Editing an antibody against a Dabb family protein

The target is a Dabb family protein from Oceanospirillaceae, possibly a single domain of it. The binder is an antibody Fv.

Target sequence: MLQHYITLKFKEGTPEAHRDEFCRRMLALQESIDEVKEIQIGRDIVNEARSWHLLIKLVVADIDSLKRYQAHPEHQALIAFNGPYVDVIGVVDFNNFI

Starting design: VH: QVQLKESGPGLVAPSQSLSITCTVSGFSLTSSHDHWVRQPPGKGLEWLGVIFSDGTKLYNSALMSRVSISKDNSKSQVFLKMKSLQTDDTAMYYCARRDVGEDGTNNGLQYWGQGTSVTVSS VL: QAVVTQESALTTSPGETVTLTCRSSTGAVKDPHNPNWVQEKPDHLFTGLIGGTSNRVPGVPARFSGSLIGDKAALTITGAQTEDEAIYFCALLFGADWVFGGGTKLTVL

Computed backbone of the complex, before any changes:
Amino acid sequence: MLQHYITLKFKEGTPEAHRDEFCRRMLALQESIDEVKEIQIGRDIVNEARSWHLLIKLVVADIDSLKRYQAHPEHQALIAFNGPYVDVIGVVDFNNFI
Amino acid sequence: QVQLKESGPGLVAPSQSLSITCTVSGFSLTSSHDHWVRQPPGKGLEWLGVIFSDGTKLYNSALMSRVSISKDNSKSQVFLKMKSLQTDDTAMYYCARRDVGEDGTNNGLQYWGQGTSVTVSS
Amino acid sequence: QAVVTQESALTTSPGETVTLTCRSSTGAVKDPHNPNWVQEKPDHLFTGLIGGTSNRVPGVPARFSGSLIGDKAALTITGAQTEDEAIYFCALLFGADWVFGGGTKLTVL
């Protein structure tokens, strides 16, 4: 299975209500996008200068499934909803942990 | 064969908390998304939330300050907790299962429990 | 607050084709709303029929089909049978909230 890990920082001043709703809509993709096998979201609790705000784990079958997921209308709608509030995104894609 | 059975308190006083257990047989809770739905007397269905196969949770936005869902995979039990009950929380309460099929096909809420009646009254 | 609207009641006869509809207050119903159909028979017997717009739950008779028709989700029963007399609920996913319709009582005479 393909592991799609996302790190995300919100822009300064992003309301907590927006961050919460993003997490809710991200988790709901498990109900709307067949390619999504698993989603887990961690919120950072250490808050250091180098800390991100969220870590998102998404599992799909393979690279072709990832491409269909990324093109999916619900994923595009989520990106449009969240995009104005995103400072930085990091991504790592891999099959197996070392 | 898959079976779900809800067990709850029947009668709860206003402002108190509700705990309902859904006991599941015939499948693993690691292979399903498990939903809670209620039906007030003479009314339609209201979705309360879901616990996903991996244990992450999603709640109805109108109720999420009062609702908590958890599960115990080893006991095949899904739990609903609600706090600060009022008389309009009187309903039949159901657990329902969405199968996380081997092919990932979205087949809907295939199996439902029989429901448990909860009355909120002084 | 999205509202999901269904016909309150429909009447059909054995062997006829009947279509139940599911409308959203927010606009056209599309596949990402994940239209689900659930049947309720007497004594609170709920059974899922359709998920993901058109995916029939295993064991559901082939006469039940789901689709999008115009701006609505639809459940079509092709060749209705007397045992299909029931209440039919649809549910739609709006972002992160599932919303059920009020249900359609189908009478088969």
């Amino acid at each position: 299975m393909l592991q799609h890990y996302i790190t995300l920082k919100f822009k300064e001043g992003t309301p907590e209500a927006h961050r919460d709703e993003f997490c809710r809509r991200m988790l709901a993709l498990q109900e709307s996008i067949d390619e999504v096998k698993e989603i887990q979201i961690g919120r950072d609790i250490v808050n250091e200068a180098r800390s991100w705000h969220l870590l998102i784990k998404l599992v799909v079958a393979d690279i072709d499934s990832l491409k269909r997921y990324q093109a999916h209308p619900e994923h595009q709608a989520l990106i449009a909803f969240n995009g104005p509030y995103v400072d930085v995104i990091g991504v790592v894609d891999f099959n197996n942990f070392i | 064969q898959v079976q779900l059975k809800e067990s709850g308190p029947g009668l709860v006083a206003p402002s108190q908390s509700l705990s309902i257990t859904c006991t599941v047989s015939g499948f693993s809770l690691t292979s399903s998304h498990d939903h809670w739905v209620r039906q007030p007397p003479g009314k339609g269905l209201e979705w309360l939330g879901v616990i996903f196969s991996d244990g992450t949770k999603l709640y109805n936005s109108a109720l999420m300050s009062r609702v908590s869902i958890s599960k115990d995979n080893s006991k095949s039990q899904v739990f609903l907790k609600m706090k600060s009950l009022q008389t309009d929380d009187t309903a039949m309460y159901y657990c329902a299962r969405r199968d996380v099929g081997e092919d990932g096909t979205n087949n809907g809420l295939q199996y439902w429990g029989q429901g448990t009646s909860v009355t909120v009254s002084s | 607050q999205a509202v999901v609207t269904q016909e309150s009641a429909l009447t059909t006869s054995p062997g006829e084709t009947v279509t139940l509809t599911c409308r959203s207050s927010t606009g056209a119903v599309k596949d990402p709303h994940n239209p689900n159909w659930v049947q309720e028979k007497p004594d609170h017997l709920f059974t899922g029929l359709i998920g993901g717009t058109s995916n029939r739950v295993p064991g559901v008779p082939a006469r039940f089909s789901g689709s999008l028709i115009g701006d609505k989700a639809a459940l079509t029963i092709t060749g209705a049978q007397t045992e299909d007399e029931a209440i039919y609920f649809c549910a739609l996913l709006f972002g992160a909230d599932w919303v059920f319709g009020g249900g359609t009582k189908l009478t088969v005479l």

The site spans a helical stretch from Arg24 to Ser32, loop residue Asp34, strand residues Glu38 to Gln40, and Glu74 in another helix. Binder residues carry H: (heavy chain) or L: (light chain) and are numbered sequentially, not by an antibody scheme; unprefixed residues are the target's. All structures and binding effects here are computed, not measured. Each design is made from and compared with the parent, the best design so far.

1. Q: H:Leu58 in CDR-H2 rests against Arg24 and Ala28. What is the predicted impact of H:Leu58 to Val on binding strength? A: Predicted binding strength increases, and this design becomes the parent. Valine contacts Leu27 instead, while the backbone hydrogen bond from L:Ala96 to Arg24 disappears. A shorter hydrophobic side chain may let the loop sit more comfortably against the helix.

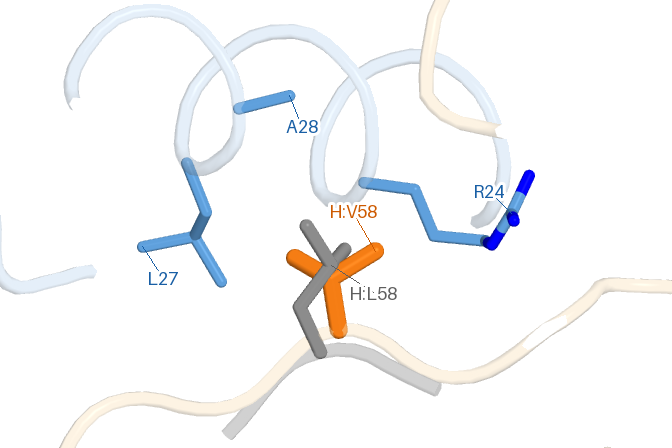
H:Leu58 to Val beside Arg24, Leu27 and Ala28, with the old side chain gray, the new one orange and target residues blue. The close-ups each come from a single predicted structure, whose polar contacts are dashed; only those that persist from model to model count as bonds in the text.

2. Q: L:Asp97 in CDR-L3 forms a salt bridge with Arg24. Is the L:Asp97 to Thr variant predicted to out-bind the parent? A: No, it falls far short, and the parent stays. The variant cannot be placed on the target with confidence, so its contacts are unknown. Threonine is uncharged, and losing the acidic partner for Arg24 is the likely cause.

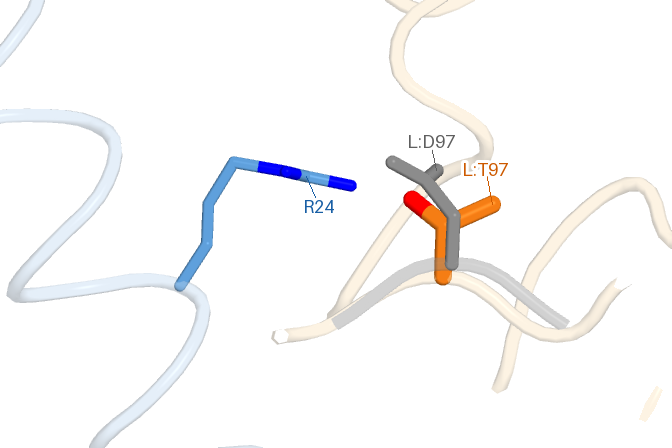
L:Asp97 to Thr near Arg24, laid onto the parent's pose.

3. Q: In CDR-H1, H:His33 contacts Gln30 and hydrogen-bonds to its backbone, while H:His35 hydrogen-bonds to Glu31. In CDR-H2, H:Phe52 lies against Leu27, Gln30 and Glu31, and H:Lys57 grazes Leu27. How do H:His33 to Ala, H:His35 to Arg, H:Phe52 to Tyr and H:Lys57 to Trp together alter the modelled interaction? A: It is greatly diminished, and the edits are dropped. H:Arg35 makes a salt bridge with Glu31 and H:Tyr52 hydrogen-bonds to it, but the tyrosine leaves Leu27, H:Ala33 loses Gln30, and H:Trp57 still only grazes Leu27. The new bonds apparently cannot offset the lost fit, though no one edit can be blamed.

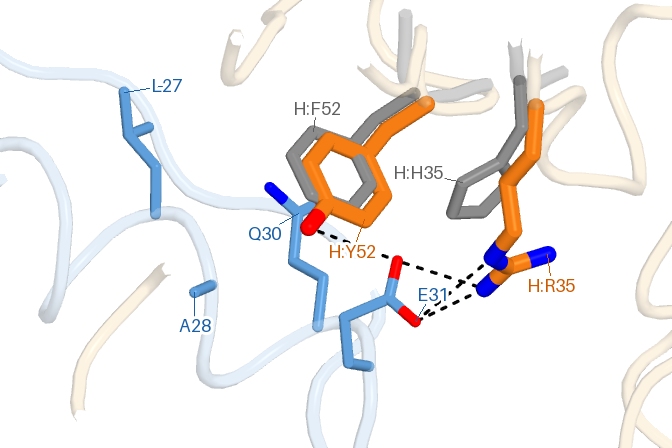
H:Phe52 to Tyr and H:His35 to Arg, with Leu27, Ala28, Gln30 and Glu31.

4. Q: H:Asp54 in CDR-H2 lies against Glu38, hydrogen-bonds to the Ile39 backbone, and bonds through its own backbone to Gln40. What impact is H:Asp54 to Asn expected to have on binding strength? A: Predicted binding strength increases greatly, making this the parent. Asparagine keeps the Glu38 and Ile39 contacts and trades the Gln40 bond for one to Gln30. H:His33 and H:Arg98 now press against Glu31, while L:Trp98 loses its packing there. The neutral amide probably removes repulsion from Glu38 while keeping nearly the same shape and adding a hydrogen-bond donor.

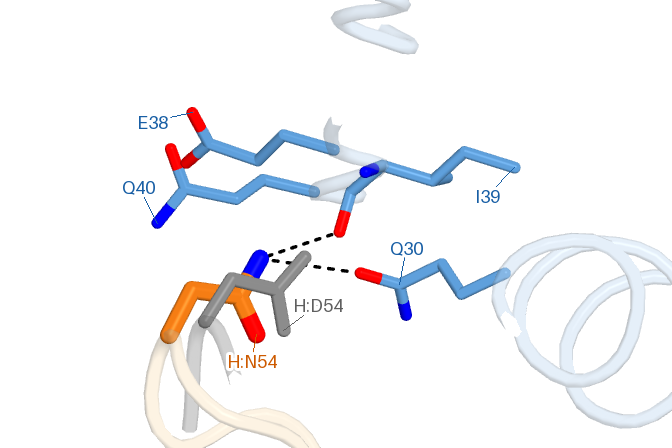
H:Asp54 to Asn among Gln30, Glu38, Ile39 and Gln40.

5. Q: H:Phe52 covers Leu27, Gln30 and Glu31, and L:Ala96 sits against Arg24 and Arg25. In CDR-H3, H:Arg98 forms a salt bridge with Glu31 and H:Asp103 brushes Lys37. Can a design with H:Phe52 to Trp, H:Arg98 to Gly, H:Asp103 to Asn and L:Ala96 to Met out-bind the parent in the prediction? A: No, it falls far short and is set aside. No reliable placement emerges. Removing the charge partner of Glu31 could be responsible, as could crowding by tryptophan or methionine, but these effects cannot be separated.

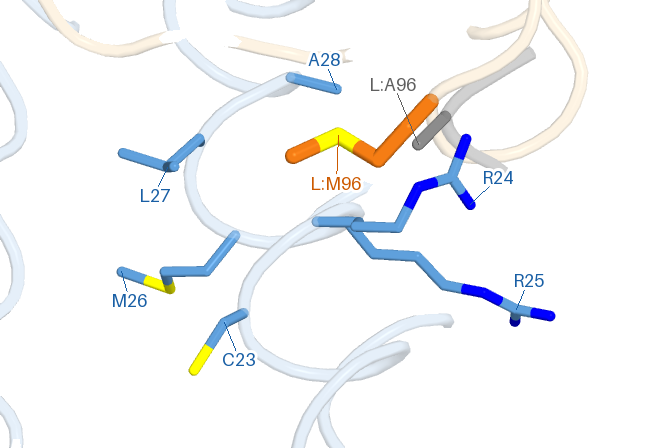
L:Ala96 to Met laid onto the parent's pose, beside target residues Cys23 through Ala28.

6. Q: H:Asn107 in CDR-H3 has no lasting contact with the target. How does H:Asn107 to Arg alter the computed interaction? A: It leaves the interaction essentially unaltered, and the parent stays. Arginine finds no partner either, so its added length and charge probably go unused.

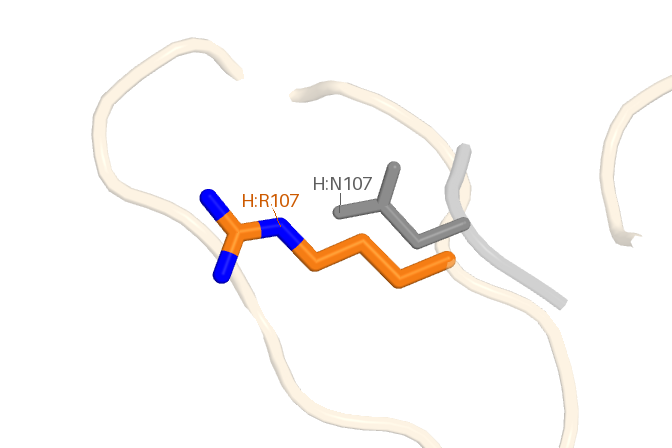
H:Asn107 to Arg, with no target residue near enough to draw.

7. Q: H:Asp34 in CDR-H1 does not engage the target consistently. What is the predicted impact of H:Asp34 to Val on binding strength? A: Predicted binding strength is about the same, and the edit is not kept. Valine also stays clear of the target. The hydrogen bond from L:Asn34 to the Glu31 backbone is lost, which suggests that this bond is not decisive.

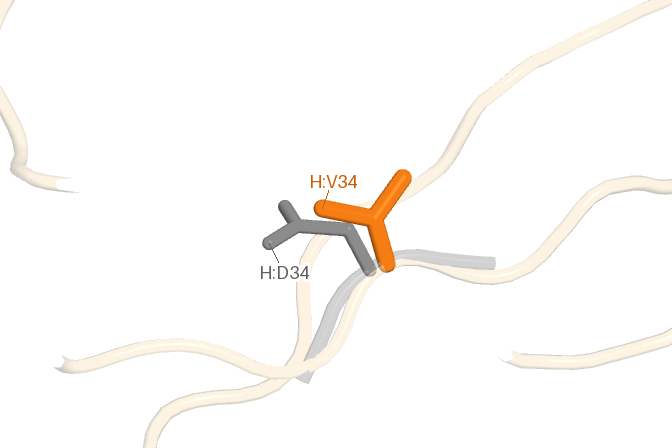
H:Asp34 to Val, with no target residue within drawing range.

8. Q: H:Tyr59 in CDR-H2 hydrogen-bonds to Arg24 through its own backbone. Is the H:Tyr59 to Phe variant expected to out-bind the parent? A: No, it ties, so tyrosine stays. Phenylalanine makes the same bond, presumably because a main-chain contact has no need of the ring's hydroxyl.

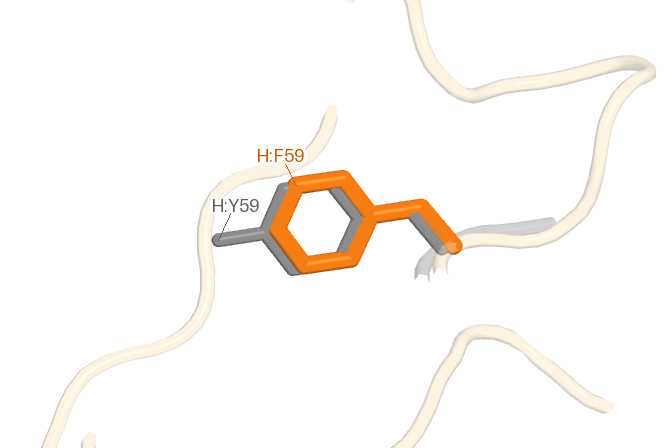
H:Tyr59 to Phe, with no target residue close enough to show.

9. Q: H:Thr56 in CDR-H2 touches Leu27 and Gln40 and hydrogen-bonds to Gln30. How does H:Thr56 to Asn alter the predicted interaction? A: The interaction is diminished, and the parent stays. Asparagine keeps Leu27 and bonds to the Ile39 backbone, but gives up Gln30 and Gln40. Elsewhere, L:Pro32 picks up Pro73. Threonine's compact pairing of methyl and hydroxyl seems better suited to spanning helix and strand.

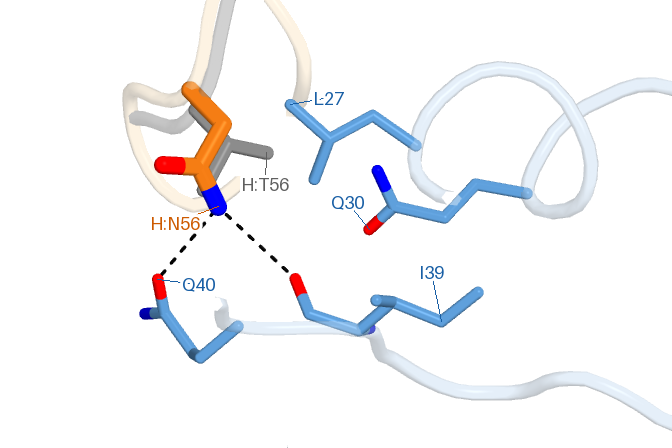
H:Thr56 to Asn, with Leu27, Gln30, Ile39 and Gln40.

10. Q: H:Asn106 in CDR-H3 hydrogen-bonds to the Glu31 backbone and, through its own backbone, to the target's Asp34. What impact does H:Asn106 to Ser have on computed binding strength? A: It is essentially unaffected, and the edit is dropped. The shorter serine keeps the Asp34 bond but loses the one to Glu31, while L:Pro32 gains contact with Pro73. The asparagine side chain appears to contribute little.

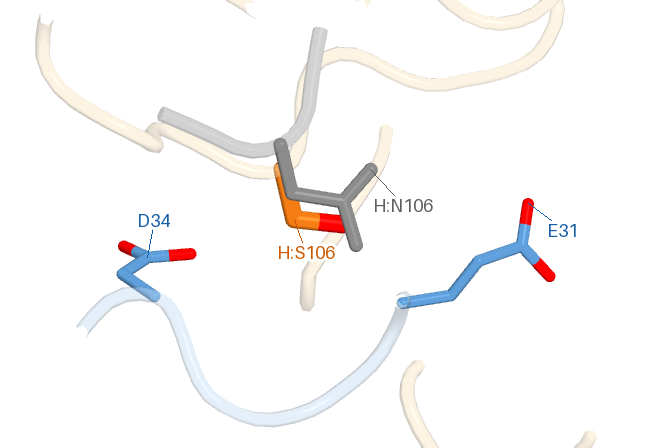
H:Asn106 to Ser near the target's Glu31 and Asp34.

11. Q: H:Gly104 in CDR-H3 only skims the target's Asp34 and Lys37. Is the H:Gly104 to His variant predicted to out-bind the parent? A: No, it ties, and glycine stays. Histidine settles against Lys37, but leaning on a flexible lysine at the rim of the site probably adds little.

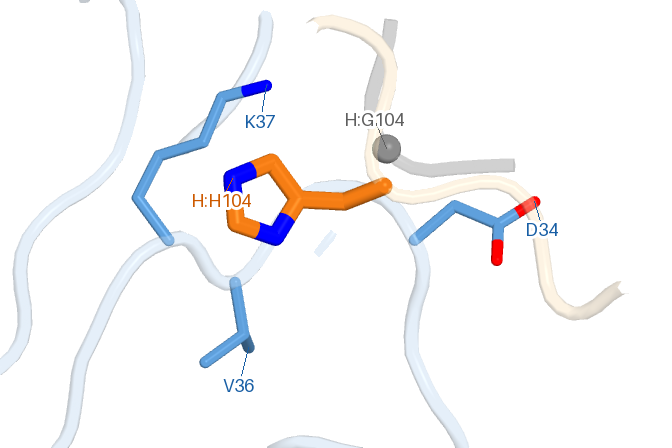
H:Gly104 to His beside the target's Asp34, Val36 and Lys37.

12. Q: L:Pro32 in CDR-L1 rests on Glu74, while H:Ser31 in CDR-H1 and H:Gly101 and H:Gln110 in CDR-H3 make no persistent target contact. How do H:Ser31 to Asp, H:Gly101 to Ser, H:Gln110 to Asp and L:Pro32 to Gly together alter the modelled interaction? A: It is enhanced, and all four edits pass into the new parent. The new heavy-chain residues remain off the target, and L:Gly32 just brushes Ser32 and Glu74. L:Leu93 gains contact with Glu31 and Ser32. H:Arg98 exchanges its packing against Glu31 for a hydrogen bond to that residue's backbone, while H:Asn106 loses its own bond there. The loops may be resettling around Glu31, but no single edit can take the credit.

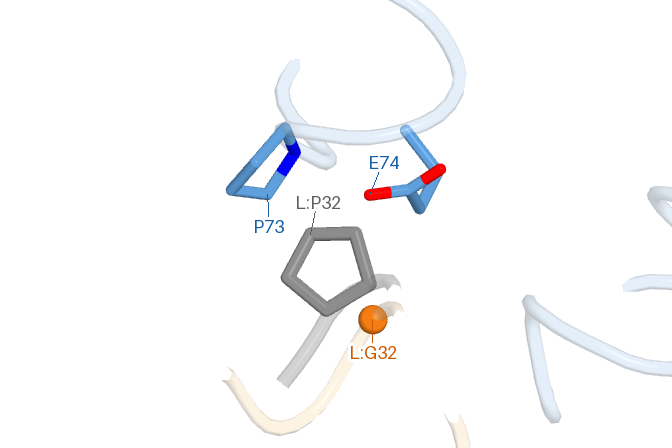
L:Pro32 to Gly next to Pro73 and Glu74.

13. Q: L:Trp98 in CDR-L3 lies against Glu31 and hydrogen-bonds to it. What is the expected impact of L:Trp98 to Arg on binding strength? A: Predicted binding strength hardly changes, so tryptophan stays. Arginine forms a salt bridge with Glu31, but H:His35 loses its hydrogen bond to that residue. The new charge pair seems to replace existing interactions rather than add to them.

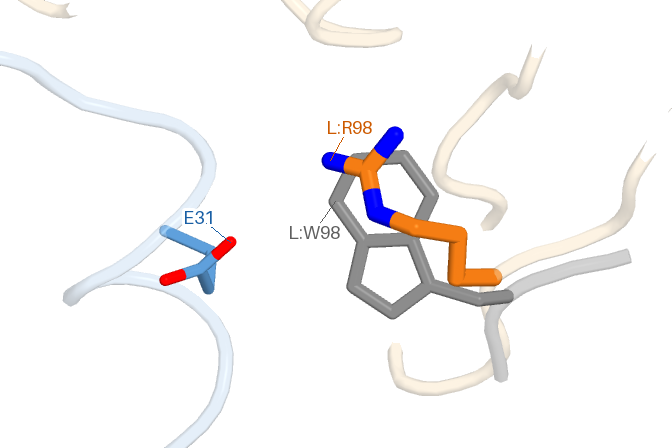
L:Trp98 to Arg beside Glu31.

14. Q: The ring of H:Phe52 spans Leu27, Gln30 and Glu31. Can the H:Phe52 to Leu variant out-bind the parent in the prediction? A: No, it falls far short and is discarded. Leucine retains Gln30 and Glu31 but misses Leu27. H:Asn54 also loses Glu38, and H:Thr56 loses Gln30 and Gln40. Phenylalanine probably both fills this spot and positions the rest of CDR-H2. The earlier designs carrying tyrosine or tryptophan here also fared poorly, though they included other edits.

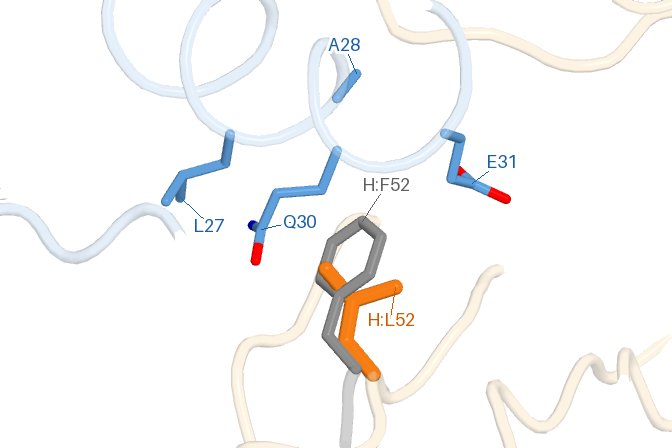
H:Phe52 to Leu, with Leu27, Ala28, Gln30 and Glu31.

15. Q: In the current parent, H:Asn107 has no regular target contact. How does H:Asn107 to Arg alter the computed interaction in this setting? A: It leaves the interaction much as it was, and the parent stays. Arginine again finds nothing to hold, suggesting that this position remains outside the interface.

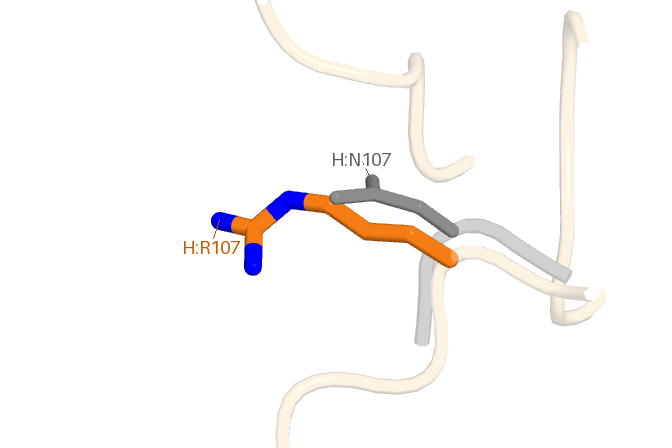
H:Asn107 to Arg in the current parent, with no target residue near enough to draw.

16. Q: H:Val58 sits against Leu27. What is the predicted impact of H:Val58 to Glu on binding strength? A: Predicted binding strength decreases sharply, and valine stays. Glutamate turns from Leu27 to Arg24, touching it and forming a salt bridge. Meanwhile H:Phe52 loses Leu27, H:Arg98 loses its salt bridge with Glu31, and L:Leu93 loses Ser32. Reaching for Arg24 may pull the binder out of register, which would fit valine also outperforming the longer leucine.

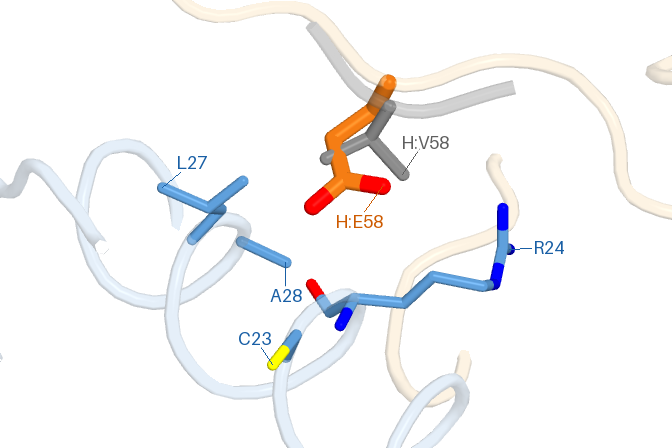
H:Val58 to Glu, with Cys23, Arg24, Leu27 and Ala28.

The best design overall is design 12, which has a confidently modelled interface and is predicted to bind far better than the start. It carries H:Ser31 to Asp, H:Asp54 to Asn, H:Leu58 to Val, H:Gly101 to Ser, H:Gln110 to Asp and L:Pro32 to Gly.

Final design: VH: QVQLKESGPGLVAPSQSLSITCTVSGFSLTDSHDHWVRQPPGKGLEWLGVIFSNGTKVYNSALMSRVSISKDNSKSQVFLKMKSLQTDDTAMYYCARRDVSEDGTNNGLDYWGQGTSVTVSS VL: QAVVTQESALTTSPGETVTLTCRSSTGAVKDGHNPNWVQEKPDHLFTGLIGGTSNRVPGVPARFSGSLIGDKAALTITGAQTEDEAIYFCALLFGADWVFGGGTKLTVL

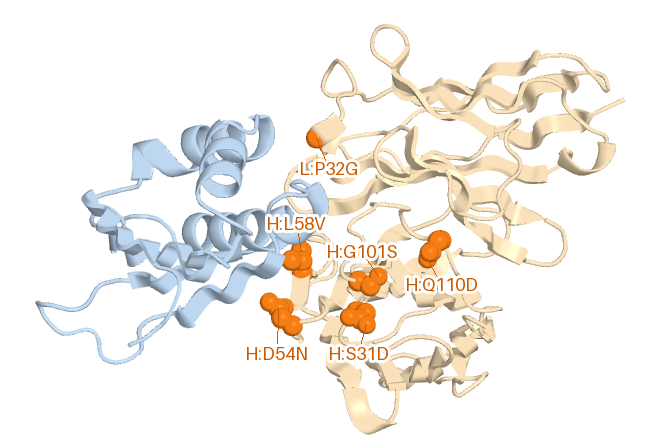
The whole final complex, with the target pale blue, the binder pale orange and side chains that differ from the start as orange spheres.

What does this target want from a binder? Around Leu27, Gln30 and the neighbouring strand, the predictions favor a closely fitted CDR-H2: aromatic H:Phe52, small hydrophobic H:Val58, compact hydrogen-bonding H:Thr56, and neutral H:Asn54 beside Glu38. They favor an acid at L:97 to pair with Arg24. Glu31 is held by H:Arg98, H:His35 and L:Trp98, supported by L:Leu93 and L:Asn34, and more positive charge there brings no predicted gain. The edits tried singly at H:34, H:59, H:104, H:106 and H:107 make little difference. The predictions argue against placing an acid beside Glu38, removing the acid that meets Arg24, or giving up contact with Leu27, even in exchange for a new salt bridge.